Reshaping a nanobody against the protease Prp

The starting design was a nanobody set against a helix and the neighbouring strands of Prp, a ribosomal processing cysteine protease from Ruminococcus sp. Its CDR1 and CDR2 met the helix, while CDR3 reached across to the edge of the sheet.

Target sequence: MIKAEFFLKNSRFSGFRISGHSGYSDEGSDIVCASVSSAAMLTANMITDDFRIDASVSAENKILELKTKNIPDDSPAYRIINALYSHLDFIEQEYGDFITLRIIDNTEV

Starting nanobody: QVQLVEYGGGSVQAGGYLRLSCVASGSDYPIIYMGWYRQAPGKERELVASIRYKGDKTYADSVKGRFTISRDNAKNTVYLQMNSLKPEDTAVYYCAALYLDRDGRLYWGQGTQVTVSS

All structures and binding changes here came from computer prediction, not from experiments. Residues are numbered sequentially along each chain, without an antibody numbering scheme. Every substitution was in the binder, and each step was compared with the parent sequence, the best design up to that point.

The first step was I32N/R52N/K54L. In CDR1, I32 had rested on target Y85 and S86. In CDR2, R52 had formed salt bridges with target D89 and E92 and lain against target L101, while K54 touched target Q93. Computed binding went down, and no reliable pose emerged. Losing a hydrophobic contact and positive charge beside an acidic patch could both have contributed.

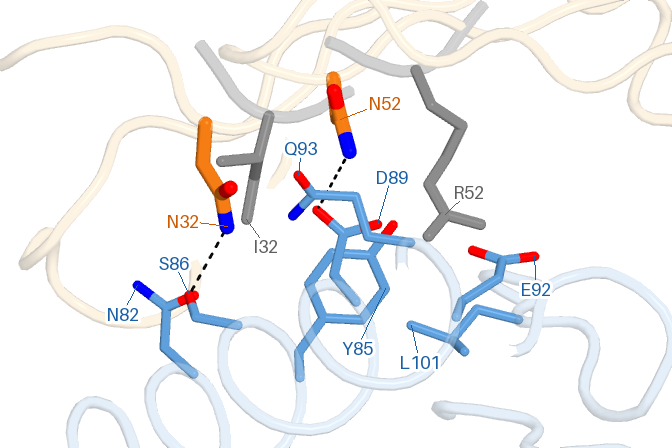
R52N and I32N near target Y85, D89 and E92, with old side chains gray, new ones orange and target residues blue. Here and below, any dashes link polar atoms that lie close in one sampled model; a bond that most other predictions lack is treated as absent in the text.

L98R/R102Y/D103N changed CDR3. L98 had packed against target F13, Y85 and I103, the backbone of binder R102 had hydrogen-bonded to target N82, and D103 had paired with target R12. The variant scored below the parent sequence and could not be placed with confidence. A charge in a greasy patch was one plausible cause, though it was not tested separately.

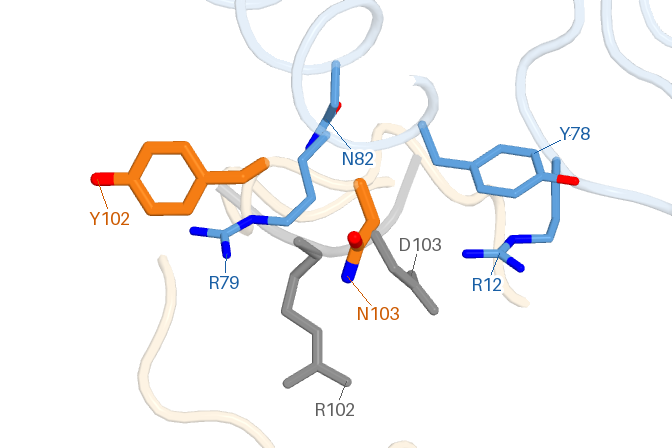
R102Y and D103N, laid onto the earlier design's pose, with target R12, R79 and N82.

R52S altered only the arginine that reached target D89, E92 and L101. Predicted binding was reduced, again with no dependable pose. Serine is short and neutral, so it presumably could neither reach the acids nor complement their charge.

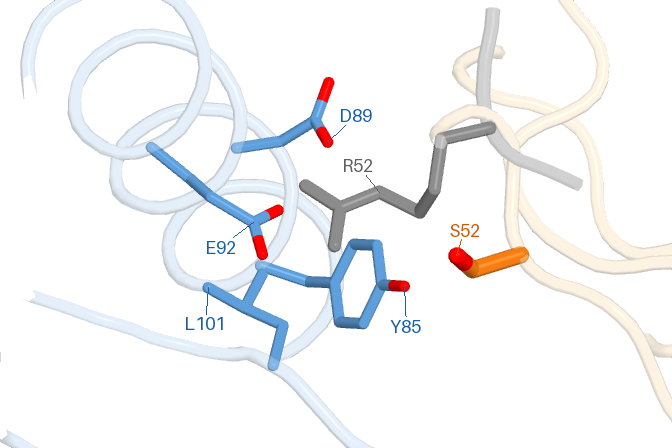
R52S with target Y85, D89, E92 and L101.

Next came D56Q in CDR2, where the aspartate had sat close to target E92. The modelled interaction got stronger, and this became the parent sequence. Q56 only grazed target E92, Q93 and G96, and R52 stopped packing on target L101, so the gain probably came from removing repulsion between like charges.

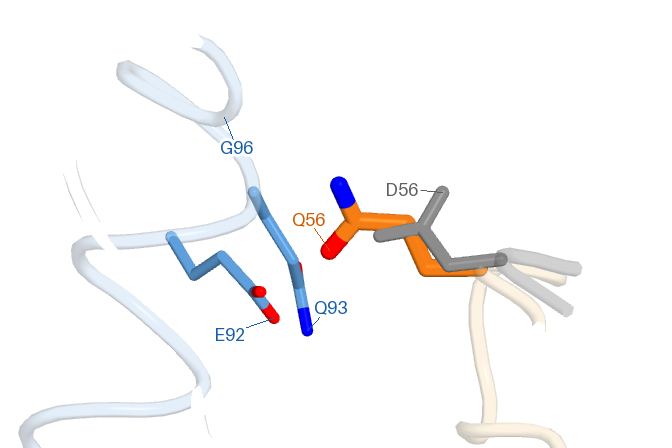
D56Q beside target E92, Q93 and G96.

Y99W/R102P/R105I returned to CDR3. The backbone of Y99 had bonded to target N82, binder R102 now only brushed target R79 and N82, and R105 lay against the similarly charged target R12. Computed binding fell sharply. With no credible pose, there were no contacts to explain why.

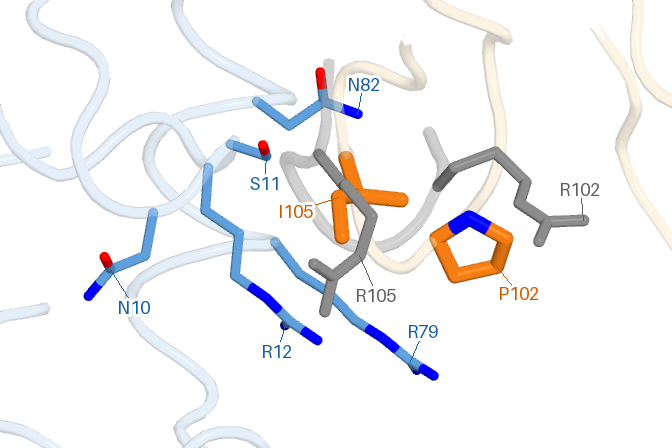
R105I and R102P with target S11, R12, R79 and N82.

I32Y/K54R/L100T touched all three loops. I32 had packed on target Y85 and S86, K54 on target Q93, and L100 had lightly met target N82 and S86. Predicted binding was essentially unchanged, so the parent sequence stayed. Y32 kept the same partners, R54 formed salt bridges with target D89 and E92, and the new threonine's backbone bonded to target N82. Losses elsewhere, including L98's contact with target Y85, may have offset these gains.

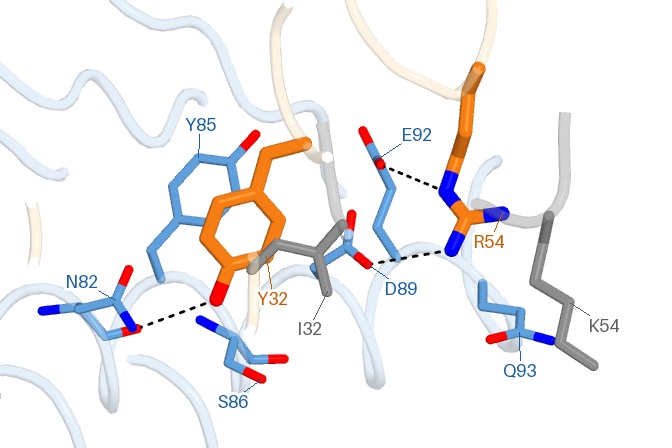
I32Y and K54R along target Y85, S86, D89, E92 and Q93.

Y99W was then tried alone, at a residue that had engaged target N82 through its backbone. It scored level with the parent sequence and was not kept. Tryptophan preserved that hydrogen bond, as might be expected for a main-chain contact.

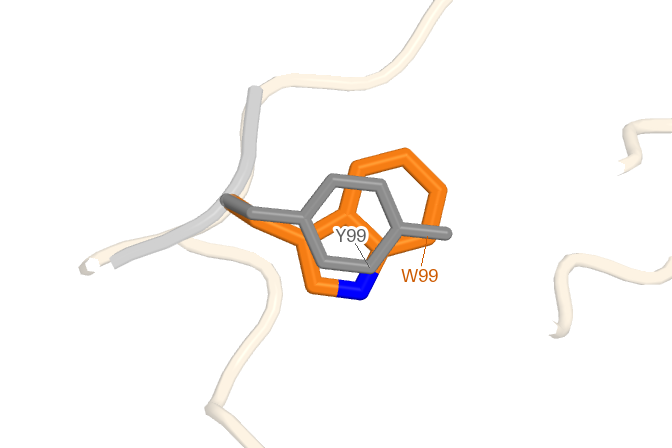
Y99W, with no target residue near enough to be drawn.

In Y53D/L98I/R102P, Y53 of CDR2 had lacked a steady contact, L98 had leaned on target F13 and Y85, and binder R102 had skimmed target R79 and N82. The variant far outperformed the parent sequence in silico and replaced it. The pose shifted: I98 packed on target L8 and F13, framework Y37 gained a hydrogen bond to target D105, and R52 gained one to target Y85. P102 still made only glancing contact, and D53 sat near the like-charged target D89. The new seating may have mattered most, but no single substitution could be credited. Notably, R102P had also been part of a large drop.

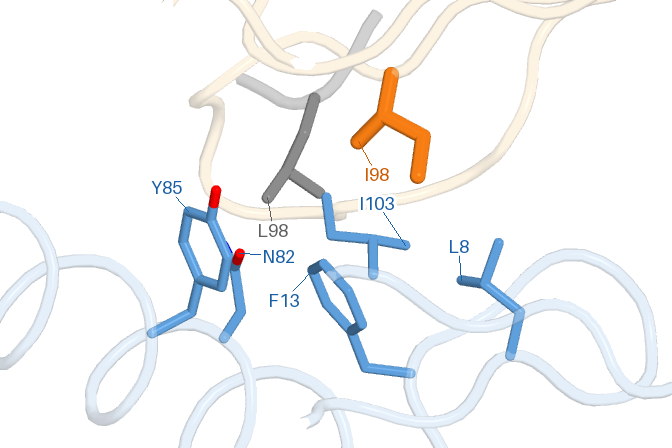
L98I among target L8, F13, Y85 and I103.

Y33W enlarged a CDR1 ring that had rested on target I103. The modelled interaction got weaker. W33 kept that contact and I98 also reached target I103, so the contacts did not account for the decline.

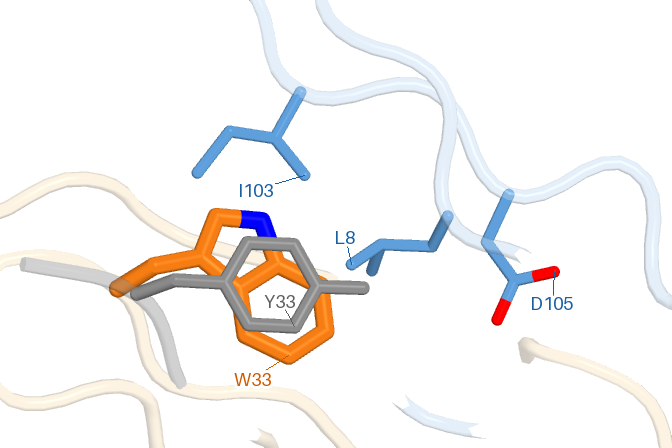
Y33W with target L8, I103 and D105.

R105I, on its own, replaced the arginine lying against target R12. Computed binding held steady, and the parent sequence was retained. Isoleucine packed there too, suggesting that this contact did not require a charge, although binder D103 lost its backbone hydrogen bond to target R12.

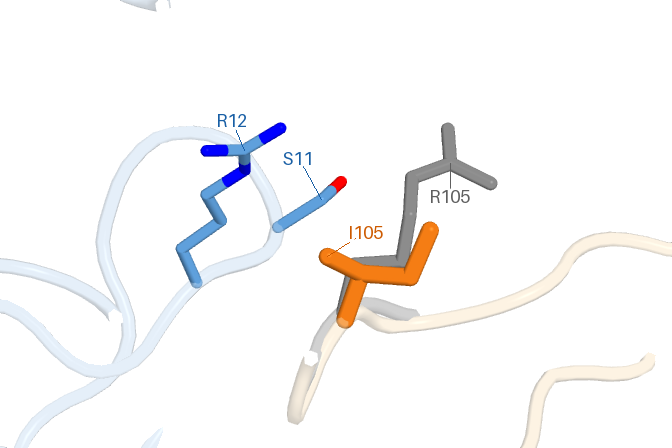
R105I next to target S11 and R12.

I31V/Y99W/R105I combined that substitution with changes at I31 and Y99, neither of which had a steady contact by then. Predicted binding was improved, and all three were carried forward. V31 and W99 made no lasting contact either, I105 rested on target R12, and framework W108 lost its hydrogen bond to target S11. The contacts offered no clear reason. Y99W and R105I had each been neutral alone, but I31V was never isolated, so the gain could only be assigned to the combination.

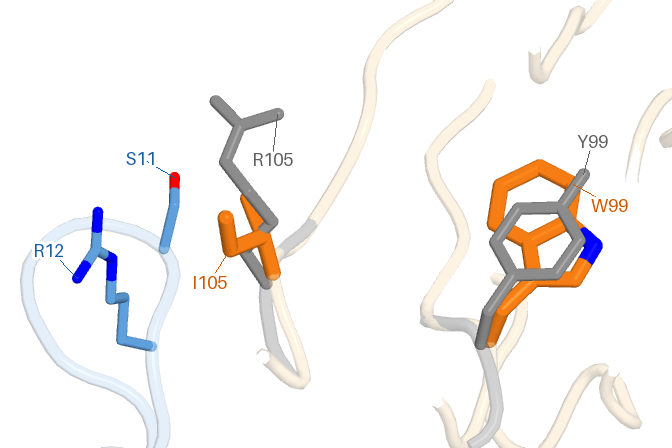
R105I and Y99W, with target S11 and R12.

The following step was Y33E/L100M/P102E. Y33 had covered target I103, L100 had settled on target Y85 and S86, and the backbone of P102 had bonded to target N82. It scored far below the parent sequence, with no trustworthy pose. An acid facing a hydrophobic residue, or the loss of proline's rigidity, may have been costly.

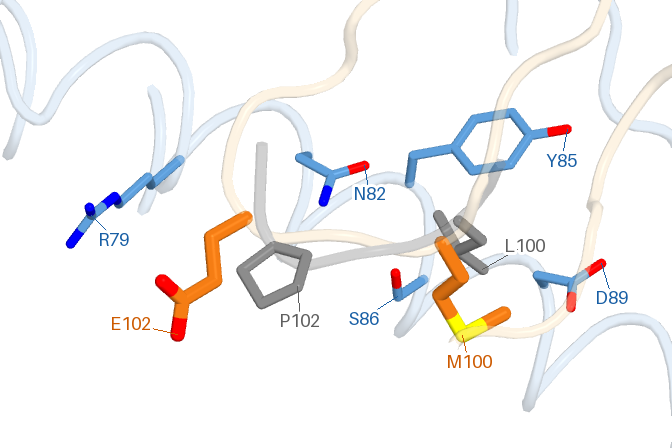
L100M and P102E by target R79, N82, Y85 and S86.

D28T changed a CDR1 residue with no consistent target contact. Predicted binding stayed about the same, and the substitution was left behind. Threonine made no steady contact either, in keeping with a position outside the interface.

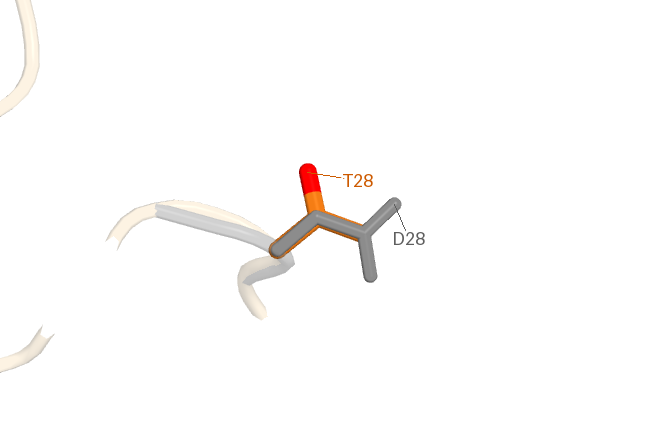
D28T, with no target residue within drawing range.

I32F replaced a side chain now nestled among target F13, Y85 and I103. Computed binding went down steeply, and the pose became uncertain. Tyrosine had been tolerated here, alongside other substitutions, before the pose shifted. Perhaps the newer seating left too little room for a ring.

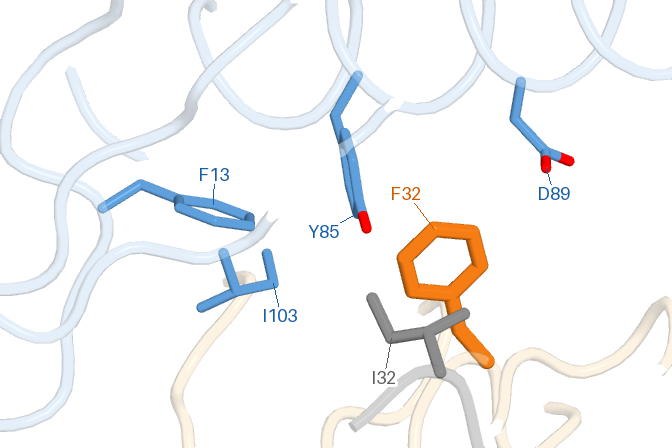
I32F with target F13, Y85, D89 and I103.

D103G removed a CDR3 aspartate that by now formed a salt bridge with target R79. The variant underperformed in silico. Glycine barely reached target N82, and I32 lost its contact with target I103, although I98 and W108 regained contacts. The missing charge pair, and possibly a looser loop, were likely causes.

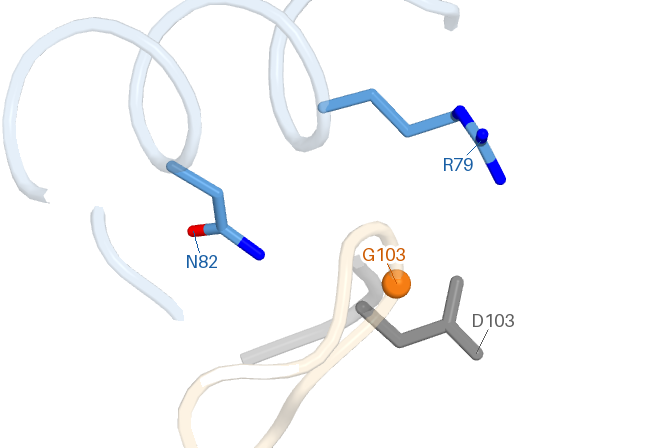
D103G near target R79 and N82.

In R52K/D101E/L106D, R52 had engaged target Y85, D89, E92 and L101, the backbone of binder D101 had bonded to target N82, and L106 had paired backbone to backbone with target S11. The modelled interaction got much weaker. The pose moved, with K52 turning to target I103 and D105, E101 resting on target S86, and D106 forming a salt bridge with target R12. Binder K54 lost target D89, and Y37 lost target D105. The new charge pairs apparently could not replace the old network, though the three effects were not separated.

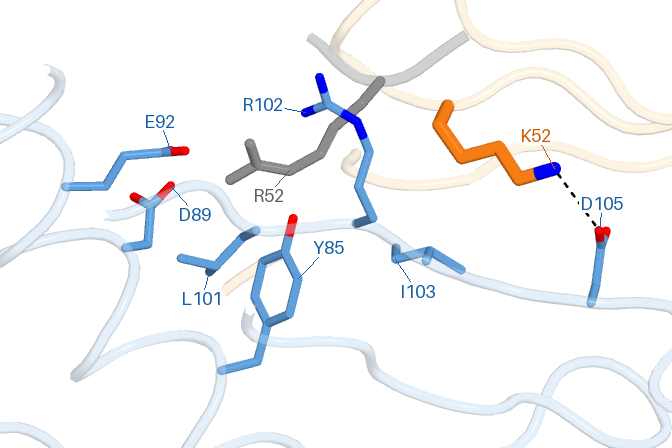
R52K with target Y85, D89, E92, L101, I103 and D105.

The best design overall carried I31V/Y53D/D56Q/L98I/Y99W/R102P/R105I. Its predicted binding was far above that of the start, with a confidently modelled interface.

Final nanobody: QVQLVEYGGGSVQAGGYLRLSCVASGSDYPVIYMGWYRQAPGKERELVASIRDKGQKTYADSVKGRFTISRDNAKNTVYLQMNSLKPEDTAVYYCAAIWLDPDGILYWGQGTQVTVSS

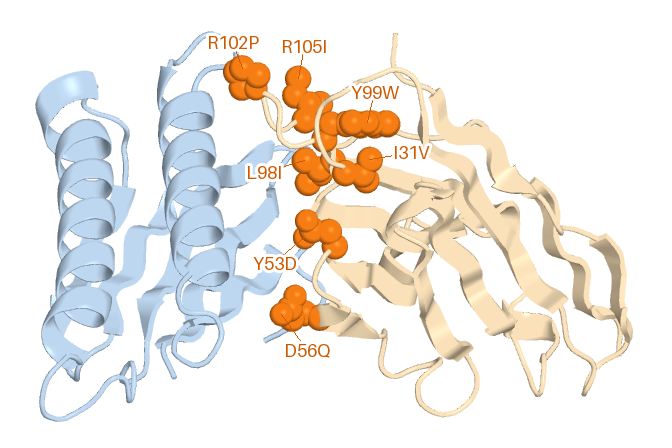
The final complex, with the target pale blue, the binder pale orange and side chains that differ from the start as orange spheres.

Against this target, the predictions favor positive side chains at binder positions 52 and 54, facing target D89 and E92. Arginine at 52 looked especially valuable, since it also hydrogen-bonded to target Y85 and the backbone of target L101, and every variant lacking it fared worse. Nearby, neutral glutamine at 56 was preferred to aspartate, although an acid at 53 was tolerated.

The hydrophobic surface of target L8, F13, Y85 and I103 was best served by binder I32, Y33, I98 and L100. Around it, the models favor an aspartate at binder 103 for target R79, framework Y37 for target D105, and CDR3 backbone bonds to target N82 and S11. In the final pose, they argue against bulkier side chains at binder 32 and 33, shortening R52 or removing the acid at 103, and they suggest caution about placing charges against the hydrophobic patch.